# Side-chain choices in a minibinder for a Morganellaceae DUF2732 protein

Target, a DUF2732 domain-containing protein from Morganellaceae: MDIEQLIKINREDERKAMAERSASRLENIASHILANKLDHAASAELLMSEAENIEHQAQELEYV

Starting minibinder, 92 residues: SIVEKIIKFAKDPTEETKKELMEEMDKAAKEGSPEALAFLIAAGLMLGEFFQNSEFLKNAKKYIKEFAKKPGEKDPEVFEKQLSIFREIAKL

Structure prediction before any mutation:
């Protein structure tokens, strides 16, 4: 396995980790909407806050 | 079809696949159903974060604004249902 292939494999692992974290945050938002039976306007406020958070942060969660 | 273009973009992130995907997303947004908008919001947020792409985030904000204006049922399940579809896509 050459260095270019190793880099590609590491990028694939990073992509999966990022996608899972993003999905988890959206699942948390969806669960909150469902649990509190929020209407479209309240849901939009939560989703807009998430969009702004993503826009200001281009980073992943810190690993421990 | 939009799911197929999301997968195509995720596997081959080029300007062409991005353009094709964004055009398809905008077409679906014109339909304007709450279900379509919920899916497009989830897609825009996840793609914007995953690819660090402000264009997807801008579209997501636009779709969120349209979603807030929709008169209709309080159906909070719509986001969970649409998100489960996108979560399968994210595994790719």
């Amino acid at each position: 396995m050459d260095i270019e292939q190793l880099i590609k494999i590491n990028r694939e692992d990073e992509r999966k980790a990022m996608a899972e974290r993003s999905a988890s945050r959206l699942e948390n938002i969806a669960s909150h909407i469902l649990a509190n039976k929020l209407d479209h306007a309240a849901s939009a406020e939560l989703l807009m806050s998430e969009a702004e958070n993503i826009e200001h942060q281009a980073q992943e969660l810190e690993y421990v | 079809s939009i799911v197929e273009k999301i997968i195509k973009f995720a596997k081959d992130p080029t300007e062409e696949t991005k353009k094709e995907l964004m055009e398809e997303m905008d077409k679906a947004a014109k339909e304007g159903s709450p279900e379509a908008l919920a899916f497009l919001i989830a897609a825009g947020l996840m793609l914007g974060e995953f690819f660090q792409n402000s264009e997807f985030l801008k579209n997501a904000k636009k779709y969120i604004k349209e979603f807030a204006k929709k008169p209709g049922e309080k159906d909070p399940e719509v986001f969970e249902k649409q998100l489960s579809i996108f979560r399968e896509i994210a595994k790719l």

The site spanned two target helices and the loop between them, near His40. It offered a hydrophobic stripe, including Leu26, Ala30, Ile33, Leu47, Met48, Ala51 and Ile54, bordered by charged residues such as Arg15, Arg25, Glu27 and Glu55. The starting binder covered it mainly with helices 3, 4 and 5.

All structures were models, and computation, not experiment, decided whether a substitution helped, hurt or left binding alone. Each variant was built on the best design so far, the incumbent, and compared with it.

## 1. V3L

V3L came out about level with the start in the prediction and was not kept. Neither valine nor leucine at this helix 1 position made lasting contact with the target, so the extra carbon had little to offer the interface. Elsewhere, binder Lys74 lost its contact with target Asp39, at no evident cost.

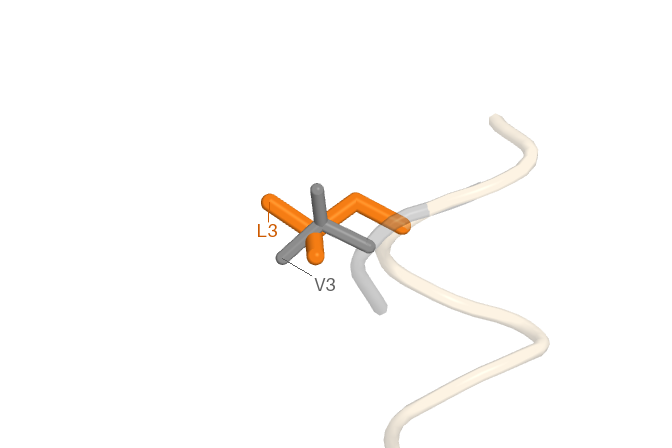
V3L, with the old side chain in gray and the new in orange; target residues, blue in close-ups, are too distant to appear here. The close-ups each come from a single predicted structure, whose polar contacts are dashed; the text goes by what most predictions agree on, which may be fewer bonds.

## 2. L45F and L57I

Together, L45F and L57I were predicted to weaken binding. Binder Leu45, on helix 3, had rested against target Leu26, Ala51 and Ile54, while binder Leu57, on helix 4, met target Ile54 and Glu55. The variant could not be placed reliably on the target. Both replacements were hydrophobic, which suggests a problem of shape, though neither could be blamed individually.

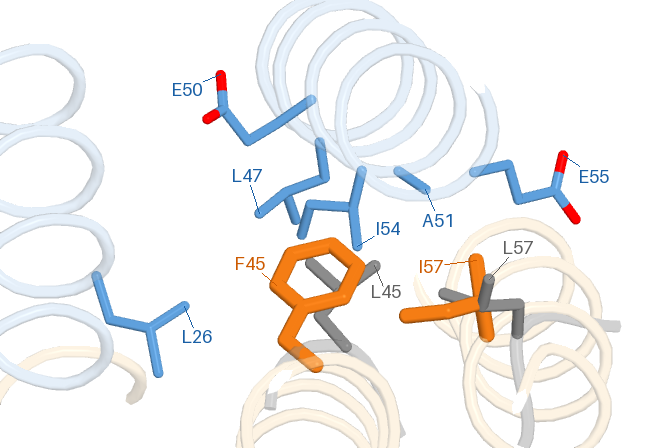
L45F and L57I among target Leu26, Leu47, Glu50, Ala51, Ile54 and Glu55.

## 3. L45W and M46W

The variant with L45W and M46W came out behind in the prediction. These helix 3 neighbours had both contacted target Leu26, with binder Met46 also reaching target Ala23. Two indole rings may have been too bulky for the space between the helices, but there was no dependable model of the complex to confirm it.

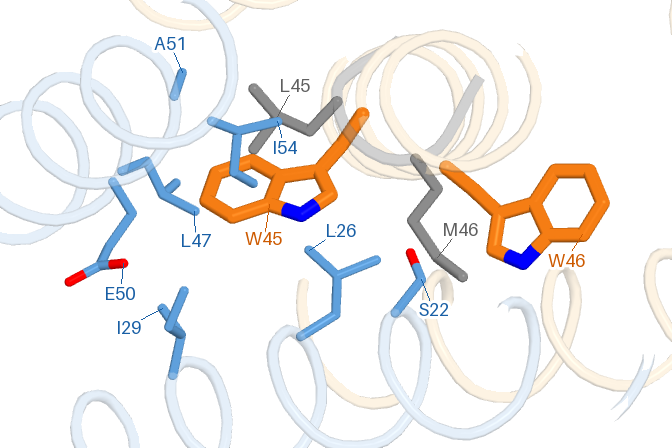
L45W and M46W with nearby target residues, including Ser22, Leu26, Ile29, Leu47 and Ile54.

## 4. L57E and E77D

Combining L57E with E77D was inferior by the score. Binder Glu77, on helix 5, had only grazed target Leu34, whereas binder Leu57 lay against target Ile54 and Glu55. A carboxylate at position 57 would trade hydrophobic contact for a like charge beside that glutamate. This made it the likelier culprit, although the substitutions came together and the variant's placement was uncertain.

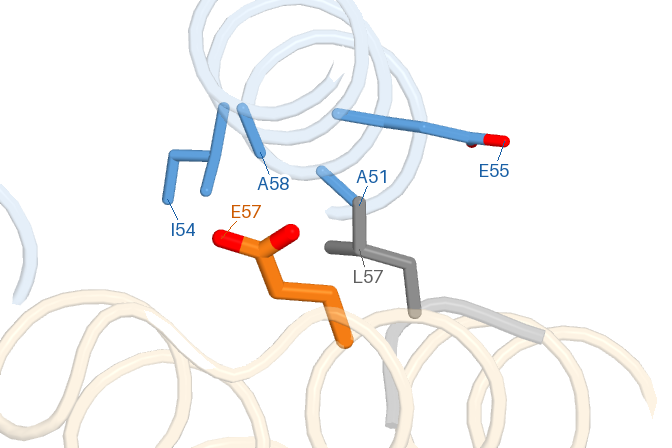
L57E beside target Ala51, Ile54, Glu55 and Ala58.

## 5. L57Y

On its own, L57Y produced a large predicted loss. No trustworthy bound arrangement emerged to compare with the leucine's contacts at target Ile54 and Glu55. Tyrosine is longer, flatter and polar at its tip, so a reasonable inference is that this spot suited leucine's particular size and aliphatic shape.

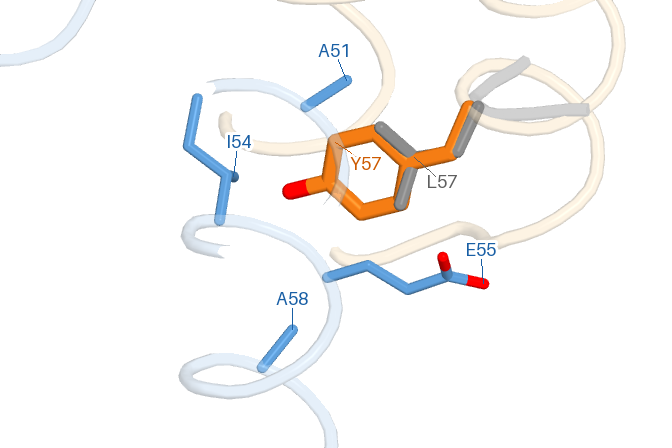
L57Y facing target Ala51, Ile54, Glu55 and Ala58.

## 6. F67Q

The F67Q variant was expected to be a much weaker binder. Binder Phe67, on helix 4, had leaned against target His40. A phenyl ring gives a histidine a broad, rigid surface to lie on, which flexible, polar glutamine probably could not replace. The glutamine's own contacts could not be modelled with confidence.

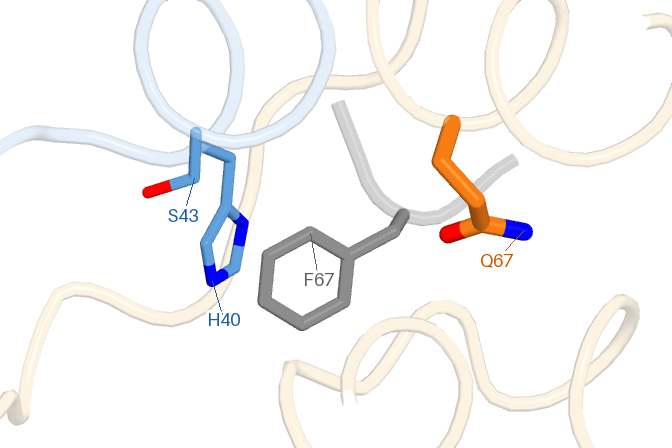
F67Q next to target His40 and Ser43.

## 7. F50D and L57I

Pairing F50D with L57I gave a predicted loss, leaving the start as the incumbent. Binder Phe50, on helix 3, had covered target Arg15 and Ala19. Aspartate might in principle pair with the arginine, but it would give up that nonpolar cover. The complex was too uncertain to inspect, and L57I, shared with variant 2, could also have been responsible.

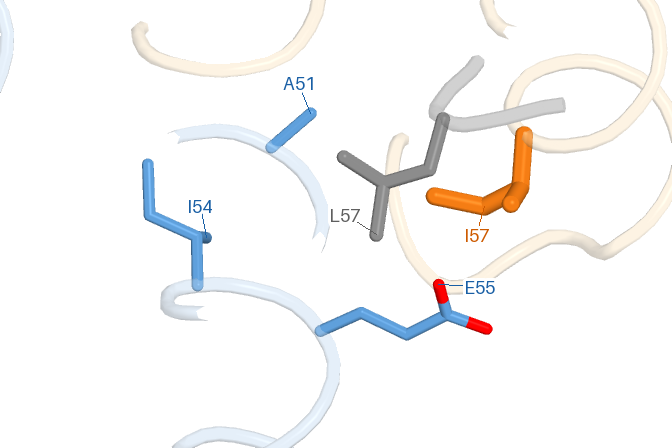
L57I with target Ala51, Ile54 and Glu55.

## 8. K74V

K74V was predicted to strengthen binding and was carried forward. In the binder loop between helices 4 and 5, Lys74 had touched target Asp39. Valine instead settled against target Ile33 and His40 and formed a backbone-to-backbone hydrogen bond with target Leu38.

The surrounding loop joined in. Binder Pro71 and Gly72 gained backbone hydrogen bonds to target His40, and binder Lys70 came to rest against it, although binder Pro76 lost touch with target Ile33. A short hydrophobic side chain apparently let the two loops fit together more closely.

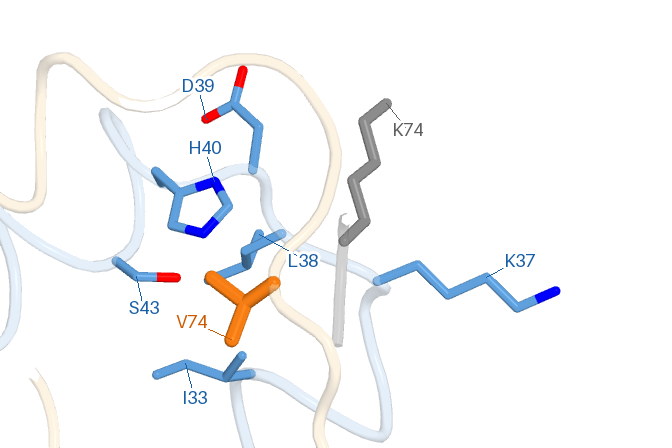
K74V near target Ile33, Lys37, Leu38, Asp39, His40 and Ser43.

## 9. L45Q and L57K

With L45Q and L57K, the design fell far behind the new incumbent in the prediction. The two binder leucines had shared target Ile54, with Leu45 also reaching target Ala51. No reliable complex was obtained. Putting an amide and a charge there presumably stripped the patch of its hydrophobic partners, though this pairing could not apportion the damage.

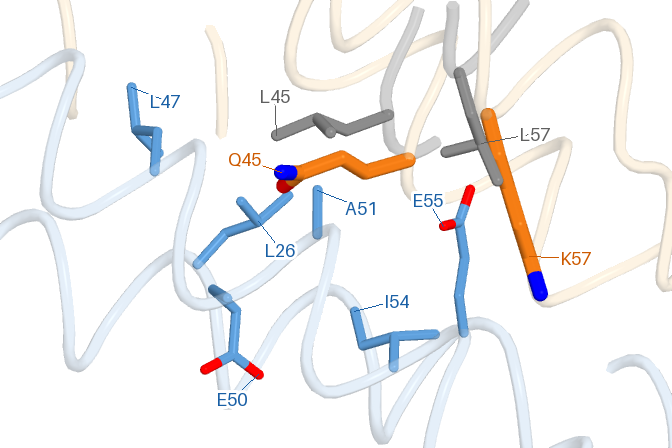
L45Q and L57K around target Leu26, Leu47, Glu50, Ala51, Ile54 and Glu55.

## 10. F50I

F50I came out ahead in the prediction and joined K74V in the incumbent. By this stage binder Phe50 contacted only target Ala19. Isoleucine reached both Ala19 and Arg15 of the target, and binder Met46, one turn away, added a contact with target Ser22. The position evidently did not need an aromatic ring, and a smaller hydrophobe may have seated helix 3 better.

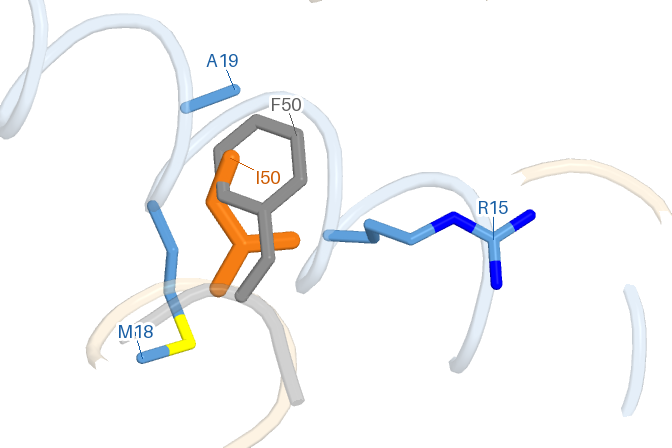
F50I beside target Arg15, Met18 and Ala19.

## 11. A10V and S54K

A10V with S54K was superior by the score, and both were kept. On binder helix 1, Ala10 had made no consistent target contact, but the larger valine reached target Arg15. Position 54, on binder helix 4, had no stable partner on the target as either serine or lysine. The valine supplied the visible change, but an indirect contribution from the lysine, through charge or helix stability, could not be excluded.

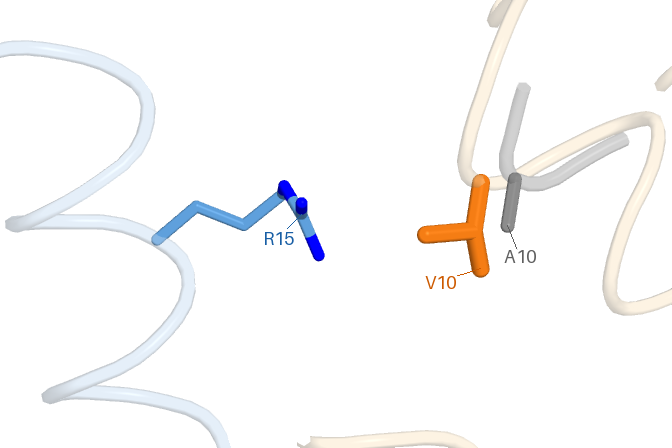
A10V alongside target Arg15.

## 12. E49R and L92A

E49R plus L92A was predicted to weaken binding. Binder Glu49, on helix 3, had formed a salt bridge with target Arg25 and a hydrogen bond to target Ser22. Arginine found other partners, including a salt bridge to target Glu50 and a hydrogen bond to target Gln57, but brought positive charge close to target Arg21 and Arg25.

At the binder's C-terminus, Ala92 lost the backbone hydrogen bond that Leu92 had made to target Arg15. Repulsion, that loss, or both may have outweighed the new contacts.

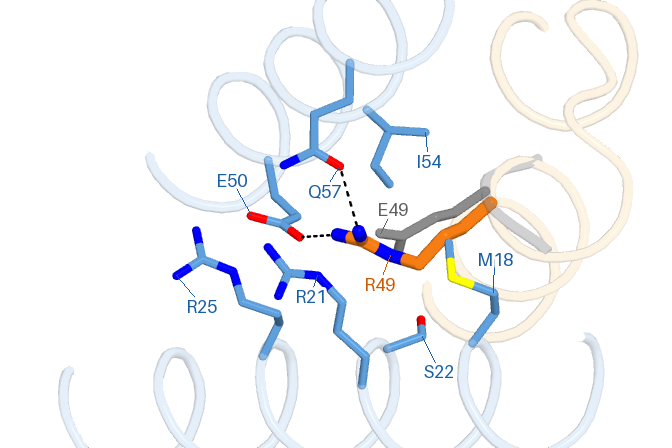
E49R among target Met18, Arg21, Ser22, Arg25, Glu50, Ile54 and Gln57.

## 13. A38L

A38L left predicted binding essentially unchanged and was not adopted. Binder Ala38, on helix 3, had no persistent target contact, and leucine only brushed target Leu47. Other contacts shifted both ways: binder Pro34 gained target His40, for example, while binder Phe67 lost target Leu47. The added bulk seemed to rearrange the interface without improving it.

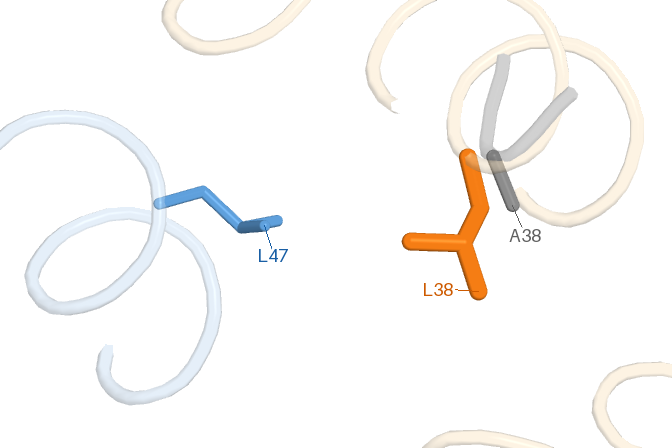
A38L near target Leu47.

## 14. K61M and K70Y

The variant carrying K61M and K70Y roughly tied the incumbent by the score, so both lysines stayed. On binder helix 4, Met61 kept the lysine's contacts with target Met48 and Ala51 and added target Glu52, but gave up the salt bridge to target Glu55. In the binder loop, Tyr70 stayed against target His40 and made a backbone hydrogen bond to it. The effects may have been small or may have cancelled.

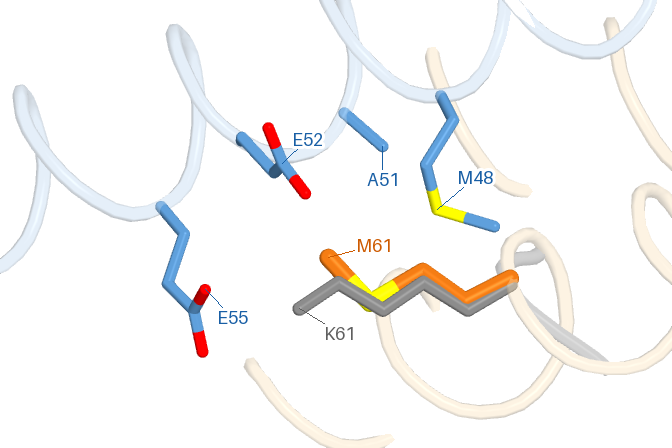
K61M with target Met48, Ala51, Glu52 and Glu55.

## 15. A42L and F79L

A42L and F79L together brought a large predicted gain, and this variant became the incumbent. On binder helix 3, Ala42 had scarcely reached target Leu26, whereas leucine made full contact. On binder helix 5, Leu79 retained the phenylalanine's contacts with target Ala30 and Ile33 and added target Leu34.

Enlarging one side chain while trimming another plausibly matched the hydrophobic stripe better, though neither substitution was tested alone. The gain came despite some lost contacts, including that of the binder's Val10 side chain with target Arg15.

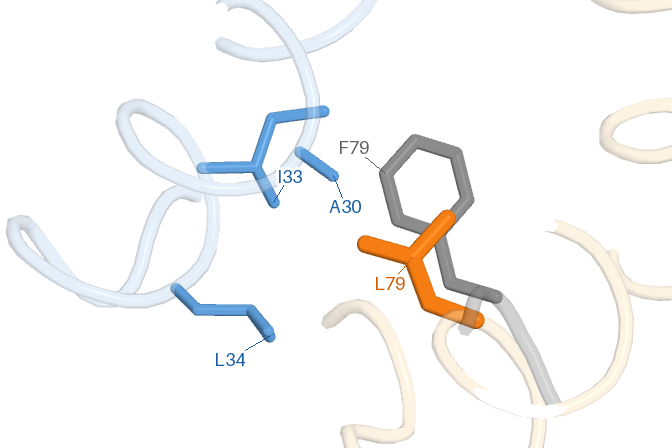
F79L against target Ala30, Ile33 and Leu34.

## 16. F51A and L57A

Introducing F51A and L57A gave what was expected to be a weaker binder. Binder Phe51, on helix 3, had lain against target Arg15, and alanine lost that contact. Binder Ala57 still met target Ile54 and Glu55, but a methyl group offers much less surface than leucine. Farther away, binder Phe86 lost target Leu26. Several new contacts appeared elsewhere, apparently without making up for the two truncations.

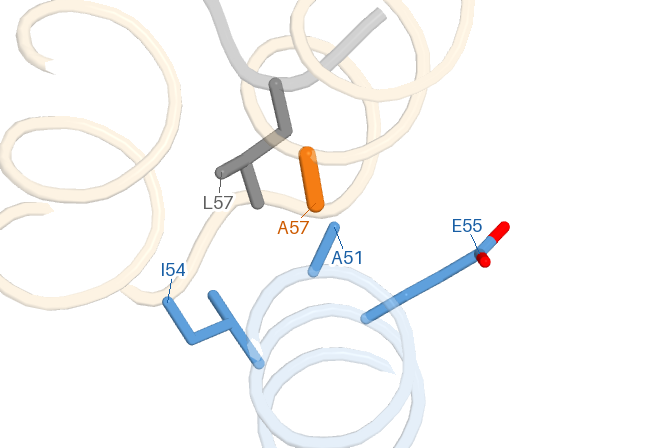
L57A opposite target Ala51, Ile54 and Glu55.

## 17. E49W

E49W was far inferior by the score. In the incumbent, binder Glu49 contacted target Arg21, Ser22 and Ile54, formed a salt bridge with target Arg25 and hydrogen-bonded to target Gln57. The tryptophan variant had no credible placement. Both replacements tried here removed the negative charge and added bulk, so either feature could explain the preference for glutamate.

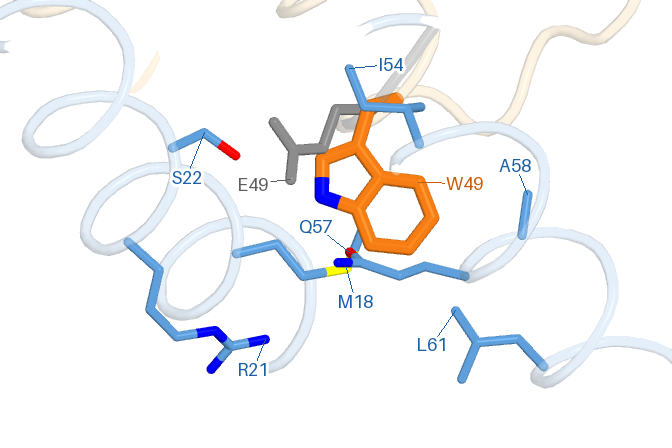
E49W with surrounding target residues, including Met18, Arg21, Ser22, Ile54 and Gln57.

## 18. L57K

L57K alone was predicted to weaken binding greatly. Where leucine had sat firmly against target Ile54 and Glu55, lysine only skimmed them, and no salt bridge to the glutamate appeared. Binder Met46 also lost target Ser22 and Ala23. A nearby opposite charge was seemingly no substitute for a well-fitted hydrophobic contact.

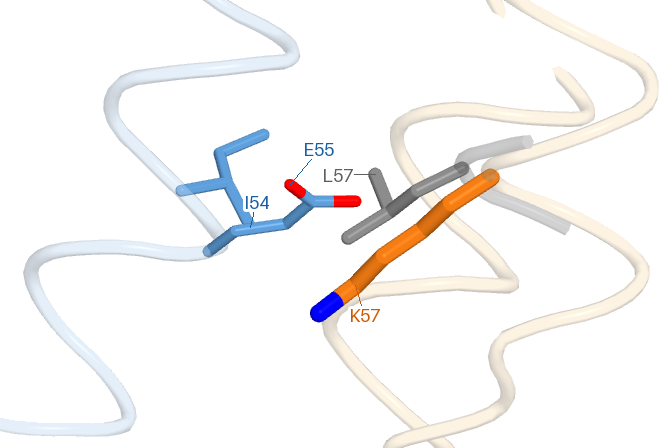
L57K beside target Ile54 and Glu55.

## The final design and what the target wants

The best design was variant 15, which carried A10V, A42L, F50I, S54K, K74V and F79L. It came out far ahead of the start in the prediction, with a confidently modelled interface.

Final sequence: SIVEKIIKFVKDPTEETKKELMEEMDKAAKEGSPEALAFLILAGLMLGEIFQNKEFLKNAKKYIKEFAKKPGEVDPEVLEKQLSIFREIAKL

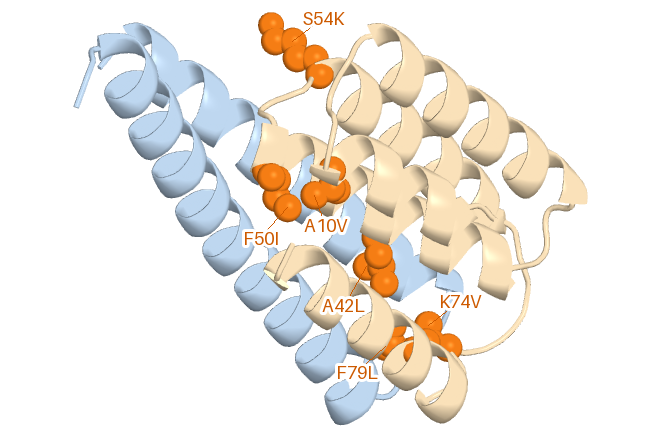
The whole final complex, with the target in pale blue, the binder in pale orange and the side chains that differ from the start as orange spheres.

The predictions favored well-sized aliphatic side chains along the target's hydrophobic stripe. Binder Leu57, against target Ile54, was the clearest case, since every variant that replaced it fell behind. Binder Leu45 pointed the same way, though it was only changed in pairs. Leucines at binder positions 42 and 79 were favored jointly, covering target Leu26, Ala30, Ile33 and Leu34.

Around that core, the predictions preferred isoleucine to phenylalanine at binder position 50, near target Arg15 and Ala19, and valine to lysine at binder position 74, where the loop backbone could hydrogen-bond to target His40. They also favored keeping the ring of binder Phe67 against that histidine and the carboxylate of binder Glu49 beside target Arg25. Binder Val10 and Lys54 were supported only as a pair.

The changes to avoid, by the same predictions, were charged or aromatic residues at binder position 57, paired tryptophans at 45 and 46, glutamine at 67, and bulky or positive replacements at 49. Extra hydrophobic bulk that hardly reached the target, as at binder positions 3 and 38, brought no predicted benefit.